Binder edits against a DUF1768-domain protein from Agaricomycetes

The target is a DUF1768-domain-containing protein from Agaricomycetes; the sequence shown may be one domain of it: MSKRSKAKKRQASKKKKKEPILFYEKDAPHYGFTNFSPHSVRYENRVYPTSEHLFQSFKFLEYNPTIAEHIRTYSSRPSVAFSEAKRYQSEVRPDWLIINIEKMKEVLWLKFYQHKDLQSELLATGDAELIENSPVDAFWGNGKNGDGRNELGKALMDIRSLLRG

The binder is a minibinder of 85 residues, and the starting design is: MAKEYTPEEVLEILRSLDKKDAKEFLRSLASNLADKAIKNQLSSGEAFEDDLYKILKSVFESEEEADRQLHELLSAFNGTLEEEE

Backbone model:
Amino acid sequence: MSKRSKAKKRQASKKKKKEPILFYEKDAPHYGFTNFSPHSVRYENRVYPTSEHLFQSFKFLEYNPTIAEHIRTYSSRPSVAFSEAKRYQSEVRPDWLIINIEKMKEVLWLKFYQHKDLQSELLATGDAELIENSPVDAFWGNGKNGDGRNELGKALMDIRSLLRG
Amino acid sequence: MAKEYTPEEVLEILRSLDKKDAKEFLRSLASNLADKAIKNQLSSGEAFEDDLYKILKSVFESEEEADRQLHELLSAFNGTLEEEE
Repeated sequence: MSKRSKAKKRQASKKKKKEPILFYEKDAPHYGFTNFSPHSVRYENRVYPTSEHLFQSFKFLEYNPTIAEHIRTYSSRPSVAFSEAKRYQSEVRPDWLIINIEKMKEVLWLKFYQHKDLQSELLATGDAELIENSPVDAFWGNGKNGDGRNELGKALMDIRSLLRG
Repeated sequence: MAKEYTPEEVLEILRSLDKKDAKEFLRSLASNLADKAIKNQLSSGEAFEDDLYKILKSVFESEEEADRQLHELLSAFNGTLEEEE
């Protein structure tokens, strides 16, 4: 088969629109794609109760390791990891807005590499667009009107591609 | 102008509503704050968050869903560092 024939076949399959996969709520499919699911993540010989704990700890780890350790150990609830990171917001690393997407990808790589059931679930989504259906977060999710940046969904799709190898 | 709530007002309203109406209030509150496109710098302390979490556990009858709901509201109240001003 010619290269043109293979390219044409791929373009035709791209024209078949797959419905986006929305994830966010516990009762909806793919809750494990959220940072709130109870999937622990190991990083540098420490266990974080959820990927949210690790993500929030990255805000402090290099500059304020005592705060990072506090976030990891203070509660197993991801909302508490978030609120404790907010309480120490003045101590967040000065470059956070430059590296936040990179750190999210690092967290997601560790999570999906370490949890083979989640890895299989992510790969099973094929090429479908993945969207965090958050009504309030227009940076990580799609926001109320569906026009948010969906950076979490984009990061997950990047991890999916990397896992395929 | 959409109504703005203090932390104390949110707790008082939720305590006065049945579960169905409380869920609707929470959905409306989160949506309204997201529409403003302006960070809400509503200060909250551990006591407020604990009280809110207890109410959310009762409303949603699930610790995990209550925690997700709490994170959503705190996100809407306080904003995130990832959003541009």

Every structure here is a computed model, and every outcome is a model's score of a predicted interface, not a laboratory measurement.

The site on the target mixes aromatic, nonpolar and charged groups. Loop residues Y24, E25, K26, F36 and P38 lie on one side, and V136, D137, F139 and W140 on another. Helical residues include E52, F55, K59, S79, F82, K86 and W96. The binder's helix 5 supplies much of the contact: D67 forms a salt bridge with target R77, R68 and E72 hydrogen-bond to Y24, and H71 and L74 pack on F82. The loop after it brings L81 and E82 to the W96 region, while E46 and E49 reach over from helix 4.

The first variant carries two edits, A76R on helix 5 and L81V in the loop. A76 packs on target V136, and L81 packs on V92 and W96. The pair scores far below the working design, which stays unchanged. The model settles on no reliable pose, so there are no new contacts to read. A long, charged arginine is probably a poor match for nonpolar V136, but the share of L81V stays unknown.

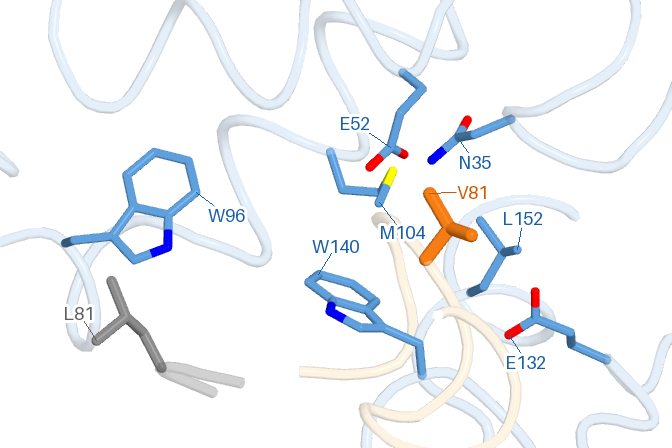
L81V laid onto the earlier design's pose, with the old side chain in gray, the new one in orange, and target N35, E52, W96, M104, E132, W140 and L152 in blue. Dashes in these pictures mark polar contacts in a single prediction; the description keeps to bonds found in a majority of the models.

The next variant is L74Q, a single edit on helix 5, where L74 packs on target F82. It scores below the working design and is not kept. Q74 still packs on F82, and K23 and R27 even gain salt bridges with target E25, while L70 loses its packing on S79. The likely reason is polarity: glutamine's amide suits an aromatic ring less well than leucine's nonpolar side chain.

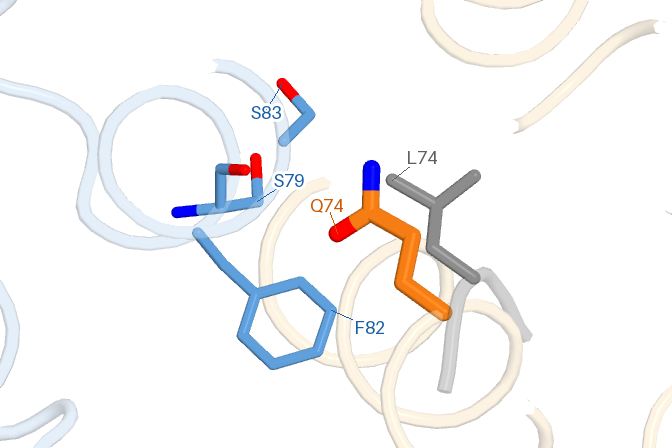
L74Q beside target S79, F82 and S83.

H71F changes the middle of helix 5. H71 packs on target F36, S79 and F82. This variant scores above the working design and replaces it, so F71 is carried forward. F71 keeps all three contacts and adds packing on E52. A larger, nonpolar aromatic ring plausibly suits a spot lined by two phenylalanines.

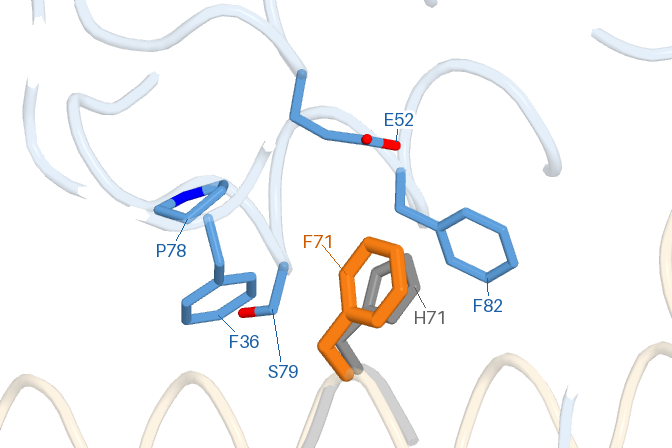
H71F beside target F36, E52, P78, S79 and F82.

R68H comes next, on helix 5. In the working design R68 hydrogen-bonds to target Y24, packs on Y24 and F36, and forms a salt bridge with E25. The variant scores level with the working design, which is retained. H68 packs on Y24 and hydrogen-bonds to its backbone, but loses F36 and the salt bridge. Histidine is both polar and aromatic, which may be enough to hold on at Y24.

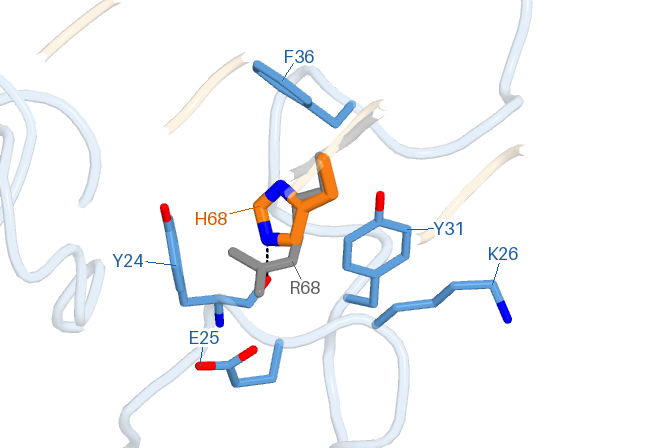
R68H beside target Y24, E25, K26, Y31 and F36.

Three edits arrive together in R68F, T80I and E82Y. R68 has the contacts just described, and T80 packs on target F139. E82 packs on F55, W96, F139 and W140, forms a salt bridge with K59, and hydrogen-bonds to W96 and N100. The variant scores far below the working design and is dropped. F68 packs on Y24, Y31 and F36, but I80 only grazes F82 and Y82 has no steady contact. The lost charge pairing with K59 is a plausible cause, though the three edits cannot be separated here.

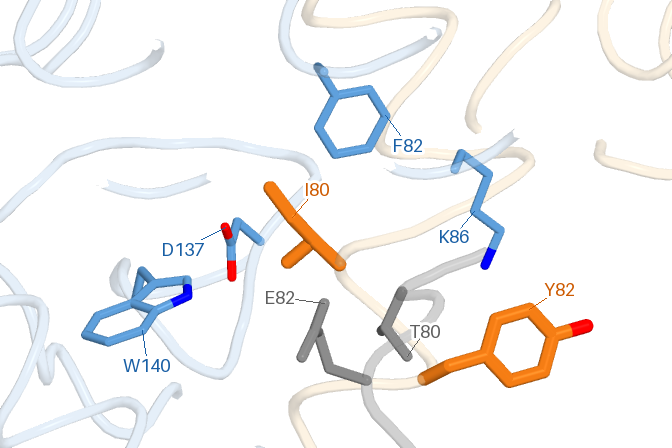
E82Y and T80I, with the old binder laid onto the new pose, beside target F82, K86, D137 and W140.

E46L and F71M pair a helix 4 edit with one on helix 5. E46 hydrogen-bonds to target Y74, and F71 packs on F36, E52, S79 and F82. Together they score far below the working design, which stays in place. L46 makes only slight contact with E84, and M71 keeps its packing except on E52. Leucine's side chain cannot hydrogen-bond to Y74, which may matter, but the blame could lie with either edit.

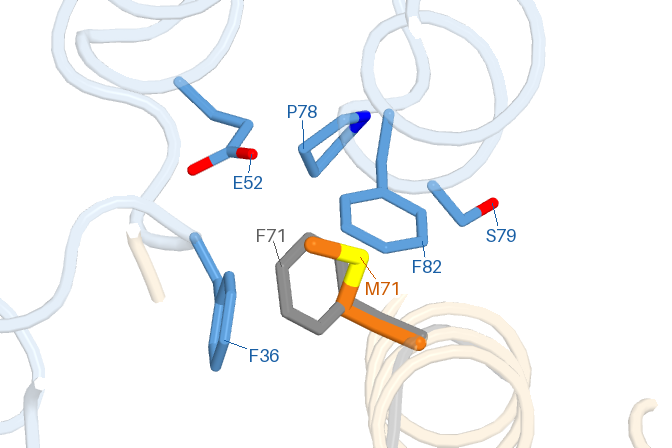
F71M beside target F36, E52, P78, S79 and F82.

The variant E64H, R68K works at the Y24 end of helix 5. E64 packs on target K26, Y31 and P38 and hydrogen-bonds to Y31; R68 engages Y24, F36 and E25. The result is far below the working design, so neither edit is kept. No trustworthy pose emerges. Removing an acid beside the positive charge of K26 may hurt, but R68K is not tested apart from it.

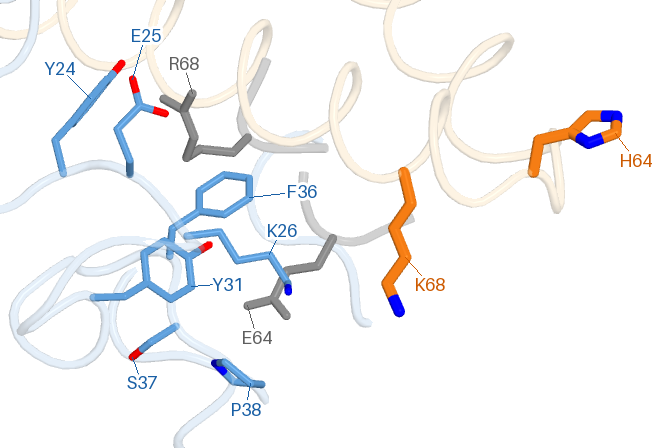
R68K and E64H laid onto the earlier design's pose, beside target Y24, E25, K26, Y31, F36, S37 and P38.

A30M and A34I enlarge two alanines. A30 on helix 2 has only slight contact with target V136, while A34, in the loop that follows, packs on it. This variant also scores far below the working design and is set aside. The pose is unreliable, so the contacts offer no explanation. Both new side chains are nonpolar like V136, so bulk is a likelier problem than polarity.

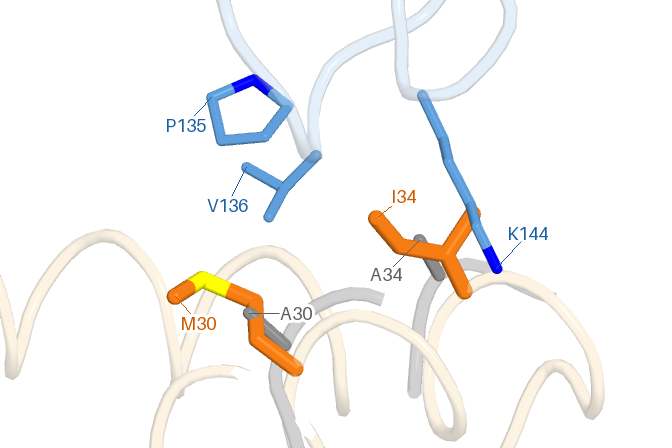
A34I and A30M beside target P135, V136 and K144.

Y53M, E64N and L70F are tried as a set. Y53 on helix 4 packs on target R77; on helix 5, E64 contacts K26, Y31 and P38, and L70 packs on S79. The set falls far below the working design, which remains the reference. Again there is no dependable pose. E64N removes the negative charge near K26, a possible cause, but Y53M and L70F may contribute as much.

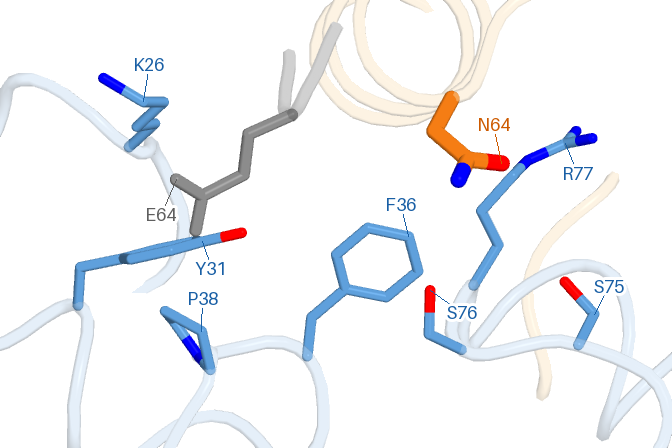
E64N laid onto the earlier design's pose, beside target K26, Y31, F36, P38, S75, S76 and R77.

D67E, R68E and F71E place three glutamates on helix 5. D67 forms a salt bridge with target R77 and hydrogen-bonds to S79, R68 pairs with E25, and F71 packs among F36, E52, S79 and F82. The variant scores far below the working design and goes no further. Its pose cannot be relied on. Acids at 68 and 71 would probably sit near the like charges of E25 and E52, though no single edit can be singled out.

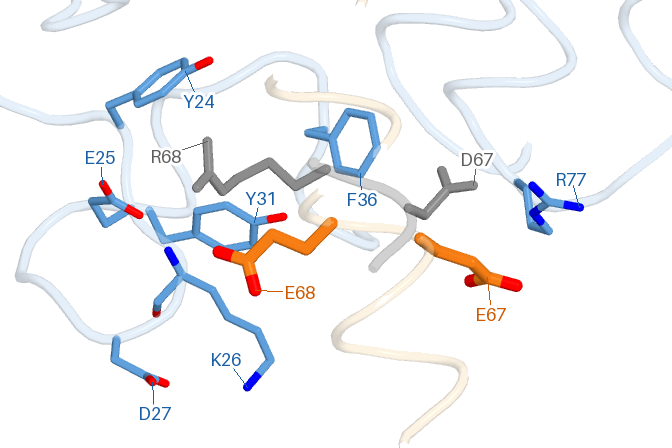
D67E and R68E laid onto the earlier design's pose, beside target Y24, E25, K26, D27, Y31, F36 and R77.

R68H returns, now with E72D and E82D. R68 contacts Y24, F36 and E25; E72 hydrogen-bonds to Y24 and packs on Y24, P135 and V136; E82 holds K59, W96, N100 and their neighbors. The trio scores above the working design, and all three edits are carried forward. H68 keeps Y24 and F36, D72 keeps every contact of E72, and D82 keeps the K59 salt bridge while hydrogen-bonding to W96 and W140. K23 and R27 now pair with E25. Both shortened side chains remain acidic, which probably preserves their roles. R68H alone was level, so the gain comes from the other edits or from the combination.

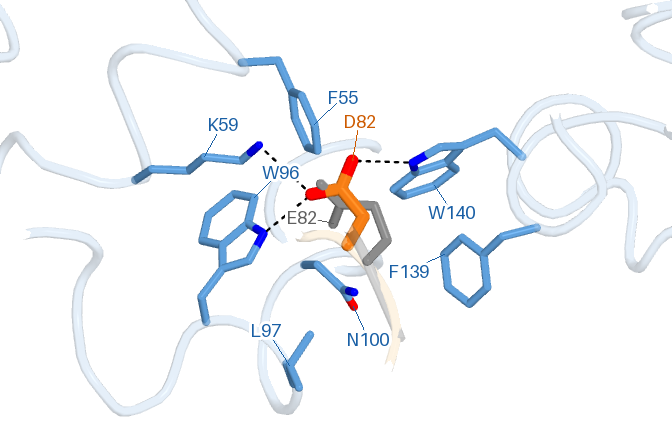
E82D beside target F55, K59, W96, L97, N100, F139 and W140.

L74Y revisits the leucine that packs on target F82. It scores below the working design, and L74 stays. Y74 still packs on F82 and adds S83, so the contacts do not explain the drop. Tyrosine's extra size and its hydroxyl group are possible reasons.

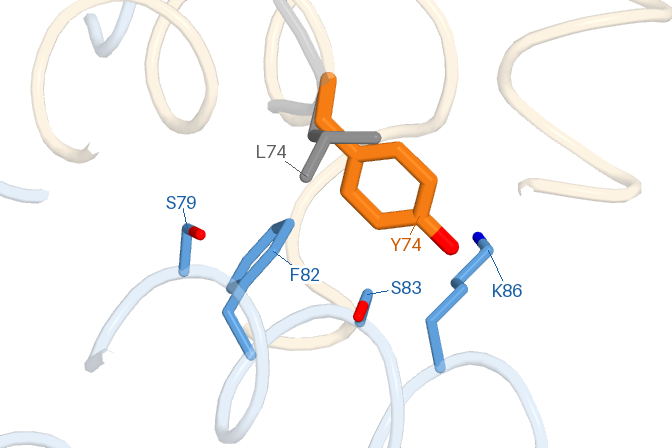
L74Y beside target S79, F82, S83 and K86.

E49R and N78L are made together. E49 on helix 4 hydrogen-bonds to target S83, while N78, near the end of helix 5, packs on K86 and gives it a backbone hydrogen bond. The variant scores above the working design, and both edits are adopted. R49 packs on S83, L78 keeps both K86 contacts, and F71 again packs on E52. Such small changes do not account for the gain, nor show which edit brings it.

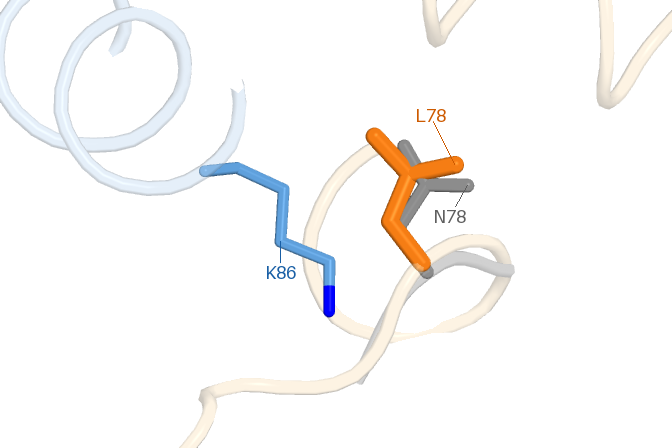
N78L beside target K86.

L81G strips the side chain from a loop residue that packs on target K86 and Q89. The variant scores level with the working design, which is left as it is. G81 makes only faint contact with K86, W96 and L97. G79 gains a backbone hydrogen bond to K86 while L78 loses its packing there. The leucine's contacts seem to add little to predicted binding.

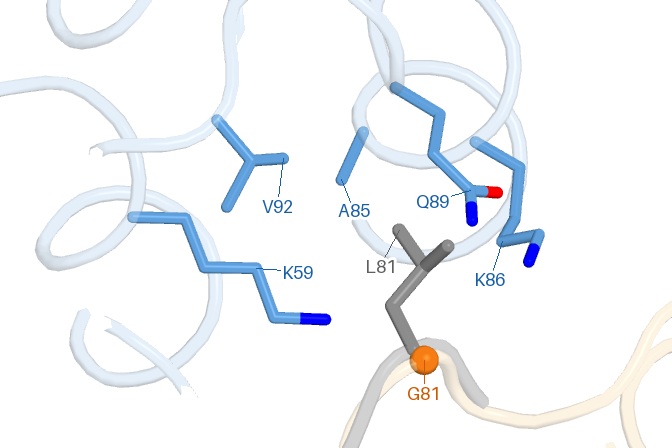
L81G beside target K59, A85, K86, Q89 and V92.

Q41A and V59I lie on helices 3 and 4, and neither original residue has a steady target contact. The pair is level with the working design, and neither edit is adopted. A41 and I59 do not touch the target either, which fits the flat result. S75 loses its packing on F82.

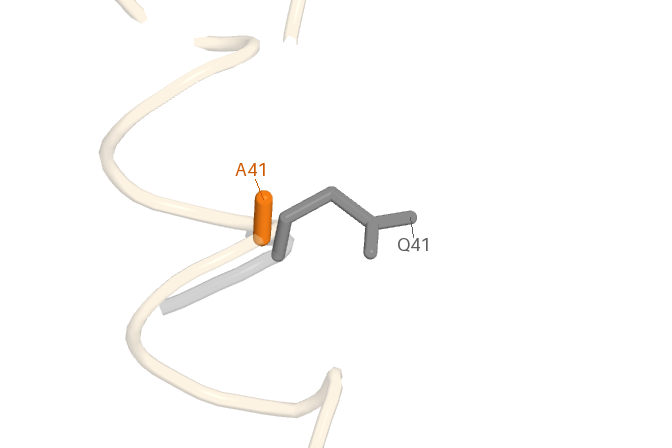
Q41A, with no target residue close enough to be drawn.

D82G and E83Y are neighbors in the loop. D82 packs on target F55 and W140, forms a salt bridge with K59, and hydrogen-bonds to W96 and W140; E83 packs on F139 but sits near the like charge of D137. The variant scores far below the working design, which is unchanged. The pose shifts, G82 barely meets L97, and Y83 packs on K86 and Q89. Glycine has no side chain to pair with K59, a likely part of the loss, although E83Y is mixed in.

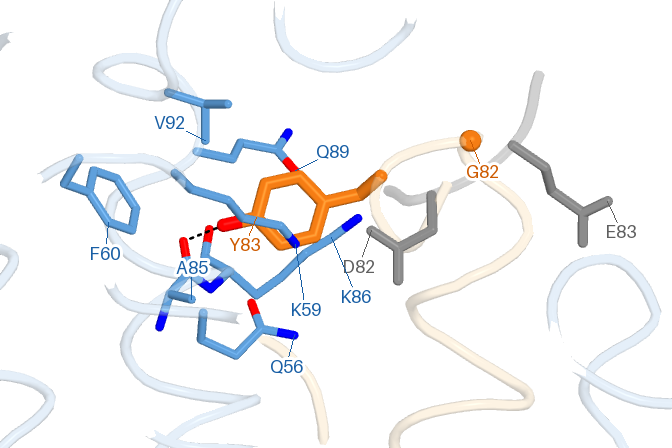
D82G and E83Y, with the old binder laid onto the new pose, beside target Q56, K59, F60, A85, K86, Q89 and V92.

D82M tests that aspartate position alone, starting from the same contacts. It scores below the working design and is not kept. M82 packs on K86 and Q89 instead, and T80 loses its contacts with K59 and F82. Methionine has no charge to offer K59, which probably explains much of the drop.

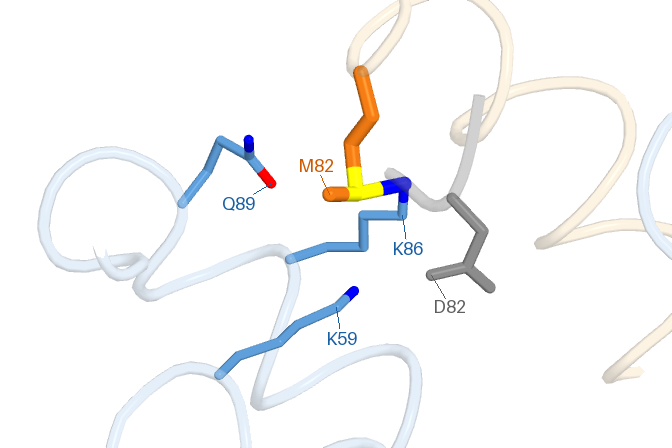
D82M, with the old binder laid onto the new pose, beside target K59, K86 and Q89.

The best design overall is the one made by E49R and N78L. It differs from the start by E49R, R68H, H71F, E72D, N78L and E82D, and scores far above it: MAKEYTPEEVLEILRSLDKKDAKEFLRSLASNLADKAIKNQLSSGEAFRDDLYKILKSVFESEEEADHQLFDLLSAFLGTLDEEE

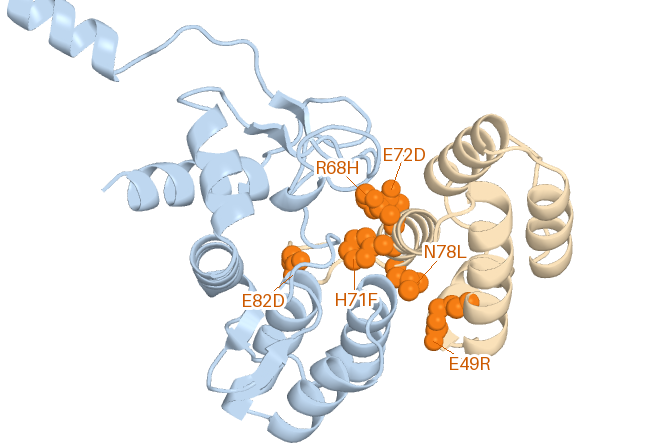
The whole final complex, with the target in pale blue, the binder in pale orange, and the side chains that differ from the start as orange spheres.

For this target, the predictions favor a binder whose helix 5 and following loop place each kind of side chain opposite a suitable partner. Position 71 does best with phenylalanine against F36 and F82; methionine and glutamate appear only in variants that fall far below. Position 74 favors leucine on F82, since glutamine and tyrosine each score lower alone. Position 82 wants an acid for K59, and removing it lowers the score even as a single edit. Aspartate serves there, though its advantage over glutamate is not isolated. Position 68 accepts arginine or histidine near Y24. Acids at 64, 67 and 72 have fitting partners in K26, R77 and Y24, and are worth keeping, though the evidence at 64 and 67 comes from combined edits. The same caution covers E46, and the small alanines near V136 at 30, 34 and 76. Position 81 tolerates glycine, and 41 and 59, away from the target, seem to matter little. What to avoid is a polar side chain on F82, an uncharged one opposite K59, and, more tentatively, added acids near E25 and E52.